# Mutations in an Antibody Fv Directed at a Head-Tail Adaptor Protein

The target was a head-tail adaptor protein from *Thermosporothrix*; the sequence used may be one domain of it. The binder was an antibody Fv, with its heavy chain (HC) and light chain (LC) each numbered sequentially.

Target sequence: MTIISDEDLQAFSDLATELALKDMCDVLRETRTPDGQGGTEITWTVVATVPCALIDSGQSPQEVVIAERLQGKTLKRLLVPRLTDIRGADRLRINGITYKVIDLYDPTSYEVLRRVAVEQLA

Starting design: VH: QVQLVQSGAEVKKPGASVKVSCKASGYTFRFWYIGWFRQAPGQGLEWIGDIYPNDGDTNYNEIFKGKATMTADTSTNTAYMELSSLRSEDTAVYYCSRETAEHAFDYWGQGTLVTVSS VL: DIQMTQRPDSLSASVGDRVTMSCKSSQSLQNSGDGIYDLTWYQQKPGQPPKLLIYWASNRESGVPDRFSGSGSGTDFTFTISSLQPEDIATYYCQNYYNGIWTFGQGTKVEIK

Co-folded model of the target and the binder:
Amino acid sequence: MTIISDEDLQAFSDLATELALKDMCDVLRETRTPDGQGGTEITWTVVATVPCALIDSGQSPQEVVIAERLQGKTLKRLLVPRLTDIRGADRLRINGITYKVIDLYDPTSYEVLRRVAVEQLA
Amino acid sequence: QVQLVQSGAEVKKPGASVKVSCKASGYTFRFWYIGWFRQAPGQGLEWIGDIYPNDGDTNYNEIFKGKATMTADTSTNTAYMELSSLRSEDTAVYYCSRETAEHAFDYWGQGTLVTVSS
Amino acid sequence: DIQMTQRPDSLSASVGDRVTMSCKSSQSLQNSGDGIYDLTWYQQKPGQPPKLLIYWASNRESGVPDRFSGSGSGTDFTFTISSLQPEDIATYYCQNYYNGIWTFGQGTKVEIK
């Protein structure tokens, strides 16, 4: 009898990552550094680079409502490895195109891959 | 649906403290910075600071350092801002809001009126 | 520190009029190396919190009607309502972000004649 453990879940995620996640995503995070004069210097730092896949949004009720609000902008779903650290104000760069986070779920669920709703950032 | 619901209006005397709460729902609270703002009657907005609830990292506007203290409780999805040593010029509506990747604020609490009078 | 000055302080216009207001910063707001201005426009109706309308000077937030637009560069930014509607009675604020600090303009109050 097979019991789904955290180890089993990670193994499924690793397999899904290898099979389905064919692009790479840079996770960019704003870093504030003292400038030595009492001020602050702002930089965007790549804090992680992970495999990913971008797909068009599905037909869930949430995604339909979000798509109707976006008027002329395409909501996309980003798939990344389980437990990838992404914050709401991070920027995500995939194939030279930068995206913003629209929706983000708590990673404590039994997700095989983490799902992030994204929109192209100008 | 994203909501930020703030605690009710407060009336305080000079020298007292006040703690305003901001309860989030409809999104994953701990992964989004919460900014705090002040708006004095008939005036514009001032940025007080922001907090990342997941680790408690804070940034303060220099003019509010020592005046405001921000905290967050991820178990209740609630951000807090405490103002100390209240003066009459601290009378204002205080707002919480969620920060975006464009350095803007997309969802706002309804505001909390803090009145400081003798 | 950055200071943001809005003009005019208030205006009155008729339904259907084109309304324009400005926001001027004390120094250039361009982020280094990417040509982006962290300049945001908000609408605040009486008794309500601000509502995000425009980010990055000219990009409309999702769900914001087409009649709202922003433009500008350097230190000079403009917000336009192409055809004023009764529900557009509000105070409009510009906001900048520079080196970790958000700064607001003093607002432009829009009223219907």

Structures and outcomes alike were computed, not measured: a model scored the predicted interfaces to estimate each change in binding.

## Trial 1: isoleucine in place of LC Trp102

Trial 1 put isoleucine in place of LC Trp102, in CDR-L3. The mutation was inferior by the score, so the starting design remained the incumbent. Trp102 had made only slight contact with the target's Arg32, and the isoleucine could not be placed with confidence. The loss of an aromatic ring may have mattered, but the contacts themselves explain little.

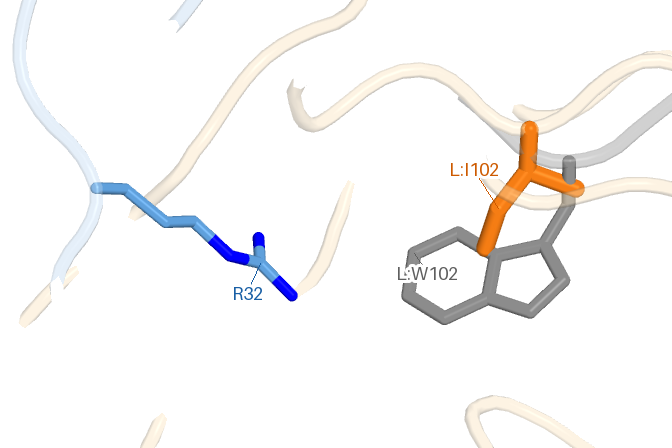
Close-up of isoleucine (orange) in place of LC Trp102 (gray), with the target's Arg32 in blue. Each close-up shows one of several predicted models, with close polar atoms joined by dashes; the text goes by what most predictions agree on, which may be fewer bonds.

## Trial 2: arginine in place of LC Ile101

Next door in CDR-L3, arginine was tried in place of LC Ile101. This was predicted to be tolerated, with no real change in the score, and the incumbent was kept. Neither side chain held a steady contact with the target. That probably explains why even a switch from apolar to charged had so little effect.

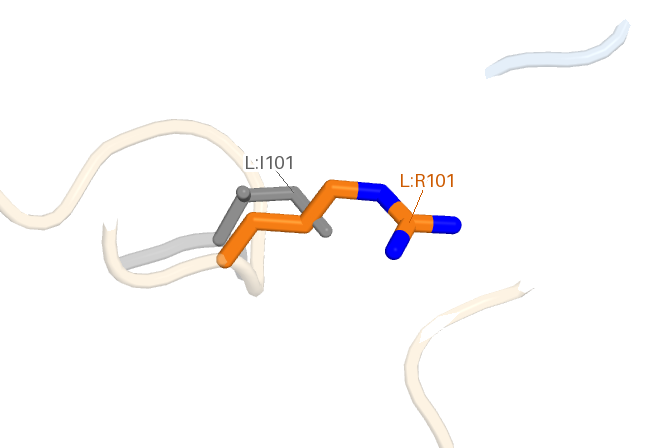
Close-up of arginine in place of LC Ile101, with no target residue close enough to be drawn.

## Trial 3: tryptophan in place of LC Tyr97 and tyrosine in place of LC Trp102

Two CDR-L3 mutations were made together: tryptophan in place of LC Tyr97 and tyrosine in place of LC Trp102. The pair was predicted to be severely damaging, and neither was carried forward. In the incumbent, Tyr97 hydrogen-bonded to the target's Glu30 and packed against it, while Trp102 lightly touched Arg32. Neither new side chain was positioned reliably, so the contacts cannot show which mutation did the harm.

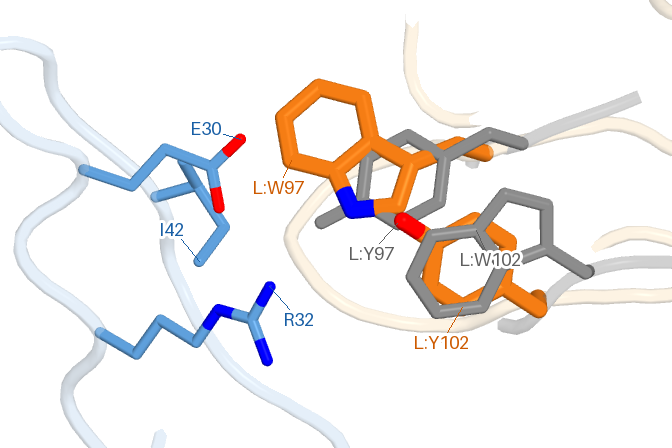
Close-up of tryptophan in place of LC Tyr97 and tyrosine in place of LC Trp102, with the target's Glu30, Arg32 and Ile42.

## Trial 4: leucine in place of HC Phe31 and alanine in place of HC His103

This trial joined leucine in place of HC Phe31, in CDR-H1, with alanine in place of HC His103, in CDR-H3. Together they were superior by the score, and both entered the new incumbent. Leu31 kept the backbone hydrogen bond with the target's Gly88 and the packing on Leu104. Ala103 gave up the histidine's hydrogen bond and packing at Glu30.

Elsewhere, LC Tyr55 now packed on Leu121, LC Trp56 on Arg91, and LC Glu61 formed a salt bridge with Lys100. Against that, HC Asp55 lost its salt bridge with Arg87, and HC Glu102 its packing on Lys100. The light-chain gains may account for the result, but the two mutations' shares cannot be separated.

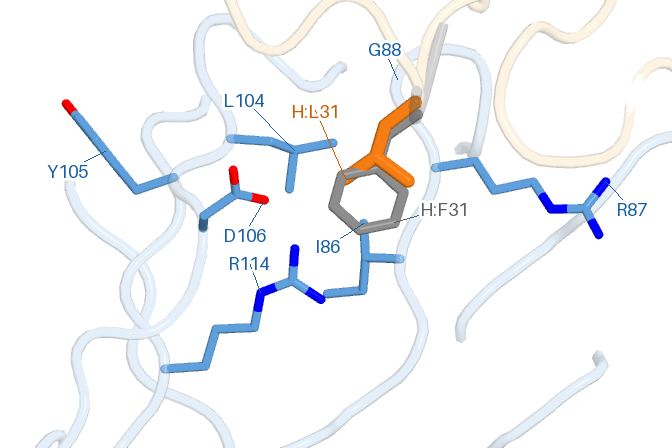
Close-up of leucine in place of HC Phe31, with the target's Ile86, Arg87, Gly88, Leu104, Tyr105, Asp106 and Arg114.

## Trial 5: aspartate in place of LC Asn59

Aspartate in place of LC Asn59, in CDR-L2, was inferior by the score, and the incumbent stayed. Asn59 had packed on the target's Ala122; the aspartate held no steady contact. HC Arg30 also lost its salt bridge with Asp106. A charged group was probably a poorer neighbour for the small, apolar alanine than the neutral amide had been.

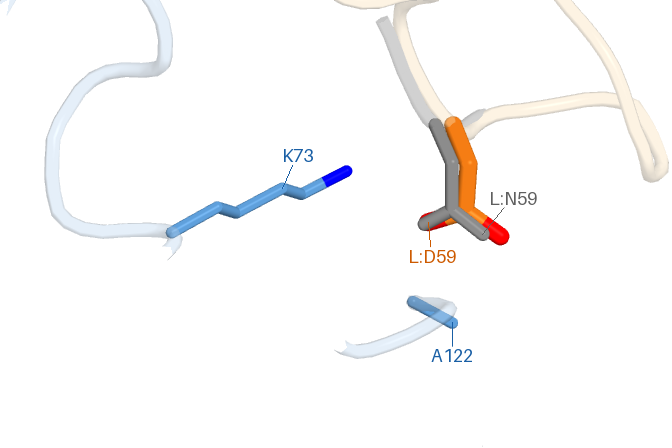
Close-up of aspartate in place of LC Asn59, with the target's Lys73 and Ala122.

## Trial 6: phenylalanine in place of LC Tyr55

LC Tyr55 is a framework residue, and phenylalanine in its place removes only a hydroxyl group. The mutation was nonetheless predicted to be damaging and was not retained. Tyr55 had hydrogen-bonded to the target's Lys73 and packed on both Lys73 and Leu121. Phe55 kept only Leu121, and LC Trp56 lost its packing on Ala122. The missing hydroxyl, which phenylalanine cannot replace, is the likeliest reason.

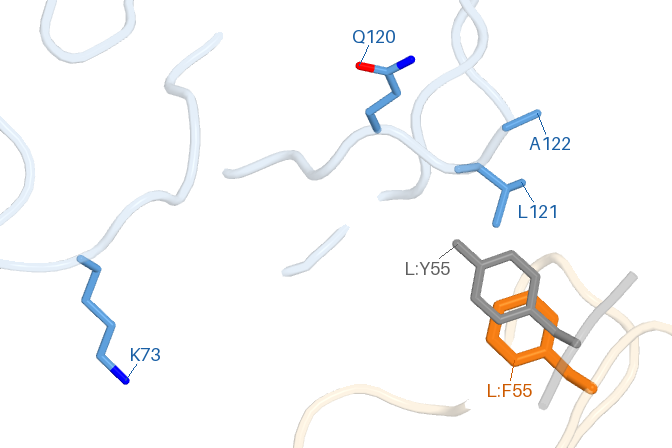
Close-up of phenylalanine in place of LC Tyr55, with the target's Lys73, Gln120, Leu121 and Ala122.

## Trial 7: threonine in place of HC Asp50

In CDR-H2, threonine in place of HC Asp50 was predicted to be tolerated, scoring about level with the incumbent, which was kept. Neither residue touched the target steadily. Contacts did appear elsewhere: HC Tyr33 hydrogen-bonded to the target's Arg87 and packed on Ala89, and LC Asn99 hydrogen-bonded to the backbone of Ile42. Why these brought no predicted benefit is not clear from the model.

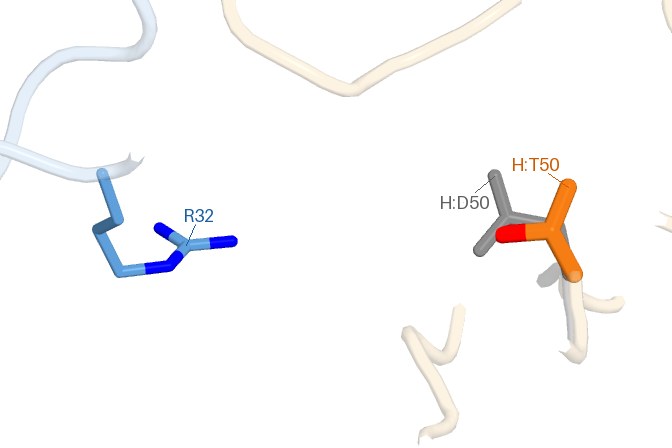
Close-up of threonine in place of HC Asp50, with the target's Arg32.

## Trial 8: isoleucine in place of HC Thr28 and arginine in place of LC Tyr97

Isoleucine in place of HC Thr28, in CDR-H1, was combined with arginine in place of LC Tyr97. By the score the pair was far inferior, and both were dropped. Thr28 had hydrogen-bonded to the backbone of the target's Leu104. Tyr97, in the incumbent, hydrogen-bonded to Glu30 and Arg32 and packed on Glu30. Neither replacement had a trustworthy position. One plausible cause is the positive charge that arginine brought near Arg32.

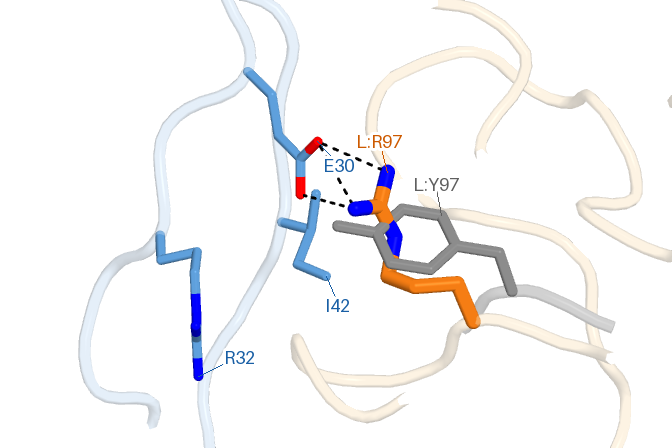
Close-up of arginine in place of LC Tyr97, with the target's Glu30, Arg32 and Ile42.

## Trial 9: arginine in place of LC Glu61

Arginine in place of LC Glu61, in CDR-L2, reversed a charge. It was predicted to be tolerated, leaving the score much the same and the incumbent in place. The salt bridge between Glu61 and the target's Lys100 disappeared, and the arginine made no steady contact. HC Glu102 also paired with Lys100, which may have softened the loss.

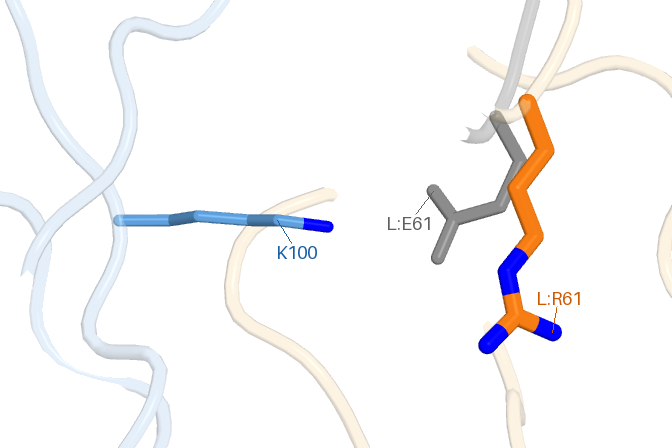
Close-up of arginine in place of LC Glu61, with the target's Lys100.

## Trial 10: serine in place of HC Asn59 and methionine in place of LC Ile36

Serine in place of HC Asn59, in CDR-H2, was tried with methionine in place of LC Ile36, in CDR-L1. The combination was inferior by the score and went no further. Ser59 kept the hydrogen bond to the target's Arg32 but not the packing that Asn59 had provided, probably because serine is smaller. Ile36 had only grazed Arg91, and Met36 held nothing steadily. The two effects cannot be told apart.

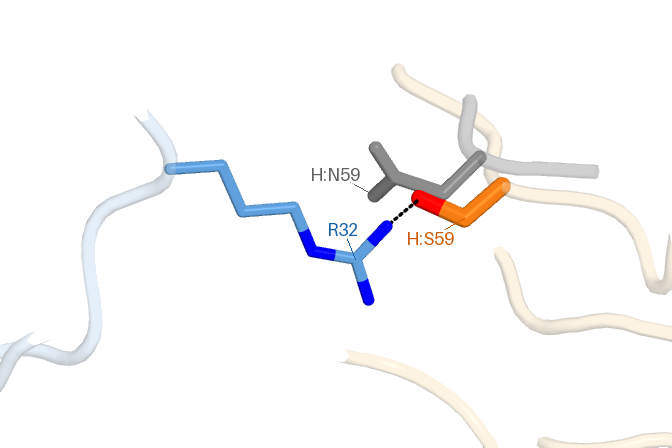
Close-up of serine in place of HC Asn59, with the target's Arg32.

## Trial 11: isoleucine in place of HC Thr28

Here isoleucine in place of HC Thr28 was tested alone. It was predicted to be tolerated, with the score essentially unchanged, and the incumbent held. The hydrogen bond to the backbone of the target's Leu104 gave way to packing on Leu104 and Asp106, a trade that may have balanced out. HC Tyr52 also gained a hydrogen bond to Arg87, and HC Glu102 packed on Lys100. The result suggests that arginine at LC 97 caused most of the harm in Trial 8.

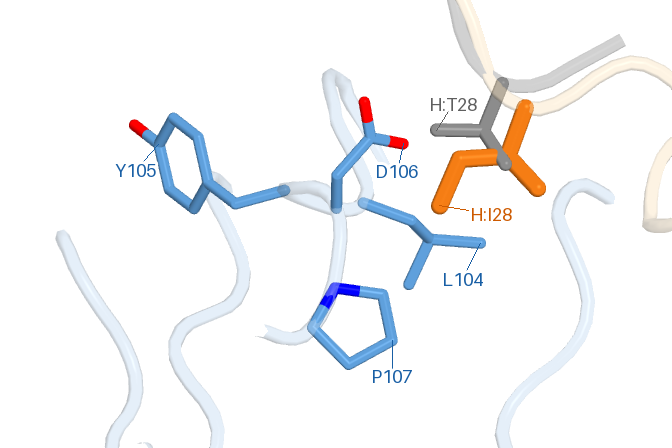
Close-up of isoleucine in place of HC Thr28, with the target's Leu104, Tyr105, Asp106 and Pro107.

## Trial 12: threonine in place of HC Ala101 and arginine in place of LC Asn59

Threonine in place of HC Ala101, in CDR-H3, was paired with arginine in place of LC Asn59. The pair was predicted to be severely damaging, and the incumbent was unchanged. Ala101 had packed on the target's Ala89 and hydrogen-bonded through its backbone to Arg91; Asn59 had packed on Ala122. Neither new residue was modelled with confidence. Threonine's extra bulk may have been hard to fit, but arginine could equally be to blame.

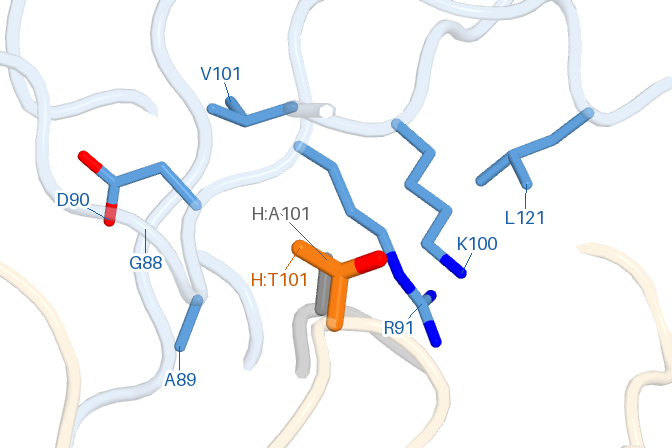
Close-up of threonine in place of HC Ala101, with the target's Gly88, Ala89, Asp90, Arg91, Lys100, Val101 and Leu121.

## Trial 13: arginine in place of HC Tyr52 and glutamine in place of LC Gly100

Arginine in place of HC Tyr52, in CDR-H2, accompanied glutamine in place of LC Gly100, in CDR-L3. Both were rejected, the pair being far inferior by the score. Tyr52 had packed on the target's Arg87, and Gly100 had lightly touched Arg32 and Ile42. The replacements had no dependable placement. Repulsion between Arg52 and Arg87 is a reasonable suspicion, though glutamine's part remains unknown.

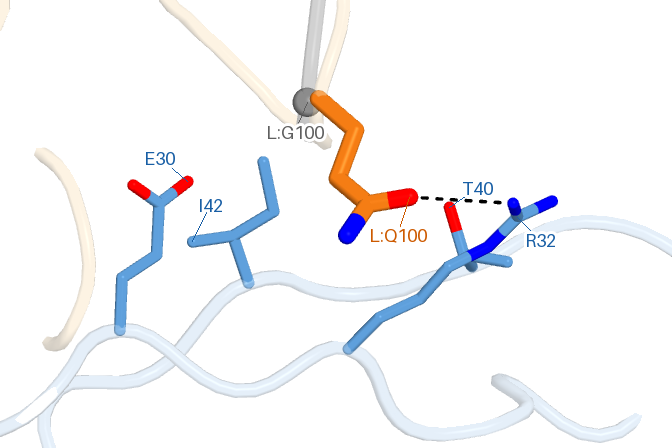
Close-up of glutamine in place of LC Gly100, with the target's Glu30, Arg32, Thr40 and Ile42.

## Trial 14: valine in place of HC Leu31 and leucine in place of HC Asn59

Valine in place of HC Leu31 was combined with leucine in place of HC Asn59. Together they were predicted to be tolerated, with no meaningful shift in score, and the incumbent stood. Val31, also apolar, kept the contacts with the target's Gly88 and Leu104. Leu59 still packed on Arg32 but lost the hydrogen bond.

HC Thr28 gained hydrogen bonds to Asp103, while HC Arg30 came near the like-charged Arg114. LC Tyr55, Trp56 and Glu61 lost their contacts with Leu121, Arg91 and Lys100 respectively. These gains and losses may have offset one another.

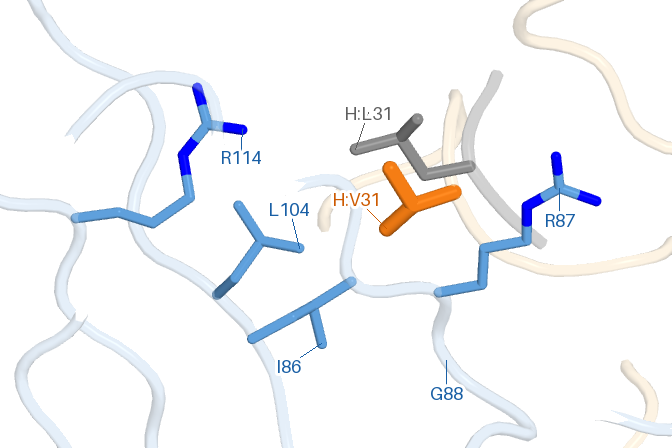
Close-up of valine in place of HC Leu31, with the target's Ile86, Arg87, Gly88, Leu104 and Arg114.

## Trial 15: histidine in place of LC Tyr55 and asparagine in place of LC Tyr97

Histidine in place of LC Tyr55 was made alongside asparagine in place of LC Tyr97. The pair was inferior by the score, and neither was adopted. His55 lost the contacts with the target's Lys73 and Leu121. Asn97 kept a hydrogen bond to Glu30 but lost the one to Arg32 and the packing, as might be expected without an aromatic ring.

LC Trp56 lost its packing on Arg91 and Ala122, and LC Glu61 its salt bridge with Lys100. New contacts from HC Tyr52 to Arg87 and HC Glu102 to Lys100 did not compensate.

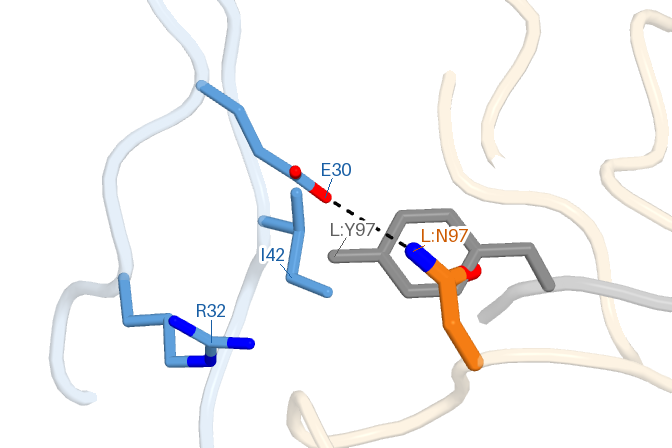
Close-up of asparagine in place of LC Tyr97, with the target's Glu30, Arg32 and Ile42.

## Trial 16: serine in place of HC Arg30 and isoleucine in place of LC Asp34

Serine in place of HC Arg30, in CDR-H1, was tried with isoleucine in place of LC Asp34, in CDR-L1. This pair was predicted to be severely damaging, and the incumbent was retained. Arg30 had formed a salt bridge with the target's Asp106, and Asp34 one with Arg91. Neither uncharged replacement could restore such a pairing, which probably contributed, though neither was confidently placed.

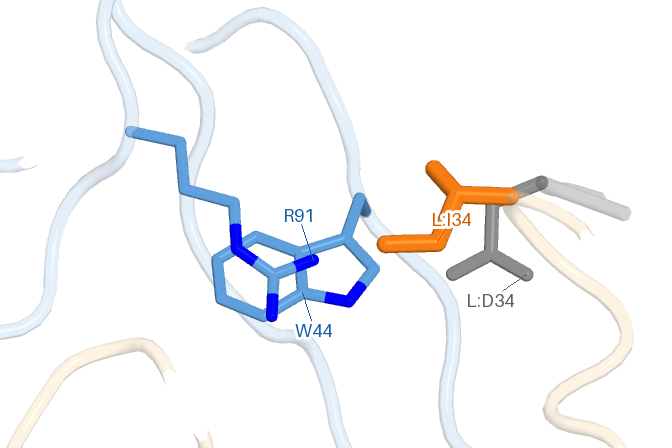
Close-up of isoleucine in place of LC Asp34, with the target's Trp44 and Arg91.

## Trial 17: tryptophan in place of LC Tyr97

Tryptophan in place of LC Tyr97 was now tested alone. It was predicted to be advantageous, superior by the score, and became part of the new incumbent. The hydrogen bonds to the target's Glu30 and Arg32 were lost, but Trp97 packed on Glu30, Ile42, Thr43 and Trp44. Its larger aromatic surface probably suited this patch.

HC Glu99 gained packing on Ala89, while HC Ala101 shifted its packing from Ala89 to Arg91 and Lys100. The same mutation had failed in Trial 3 beside tyrosine at LC 102, in an earlier background, so its value may depend on its surroundings.

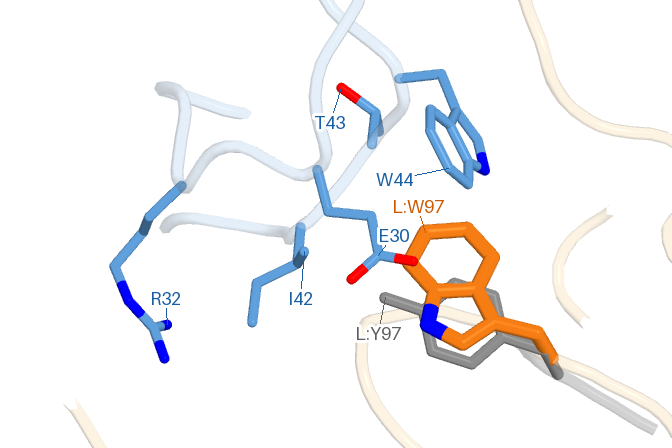
Close-up of tryptophan in place of LC Tyr97, with the target's Glu30, Arg32, Ile42, Thr43 and Trp44.

## The final design

The last incumbent was the best design overall, and by the score far superior to the start. It carried leucine at HC 31, alanine at HC 103 and tryptophan at LC 97. Confidence in its predicted interface was moderate.

Final design: VH: QVQLVQSGAEVKKPGASVKVSCKASGYTFRLWYIGWFRQAPGQGLEWIGDIYPNDGDTNYNEIFKGKATMTADTSTNTAYMELSSLRSEDTAVYYCSRETAEAAFDYWGQGTLVTVSS VL: DIQMTQRPDSLSASVGDRVTMSCKSSQSLQNSGDGIYDLTWYQQKPGQPPKLLIYWASNRESGVPDRFSGSGSGTDFTFTISSLQPEDIATYYCQNWYNGIWTFGQGTKVEIK

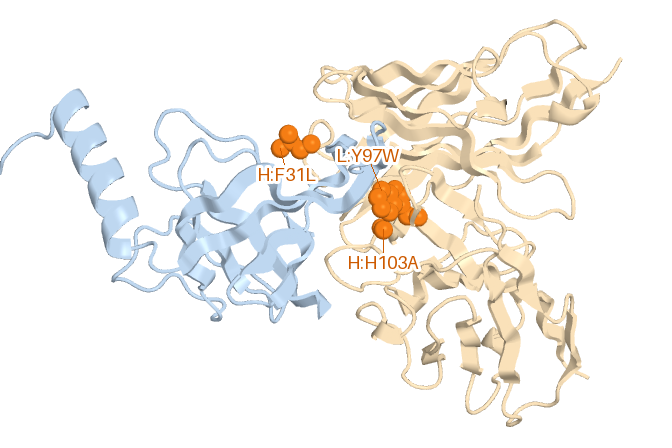
The whole final complex, with the target in pale blue, the binder in pale orange, and the side chains that differ from the start as orange spheres.

## What this target wants from a binder

The predictions favoured a broad aromatic side chain at LC 97, against the target's Glu30, Ile42, Thr43 and Trp44. Tryptophan did best there; asparagine and arginine appeared only in losing pairs. LC Trp102 is best left alone, since both trials that changed it scored worse, one of them alongside another mutation.

Charge matching mattered around the target's charged residues. The predictions favoured keeping HC Arg30 opposite Asp106 and LC Asp34 opposite Arg91, although these were only replaced together. Not every salt bridge was essential: LC Glu61, opposite Lys100, could be reversed in charge at little predicted cost. Placing arginine at HC 52, against Arg87, is best avoided, with the caveat that it was tested only in a pair.

At HC 31, an apolar side chain suited the contacts with Gly88 and Leu104, and leucine and valine both served. HC 28 accepted either threonine or isoleucine. Near Leu121 and Ala122, the predictions favoured tyrosine at LC 55 and a neutral asparagine at LC 59. The final model no longer showed the tyrosine's hydrogen bond to Lys73, so that contact is a less certain guide. Small alanine at HC 101 also seems worth keeping, though its replacement was never tested alone.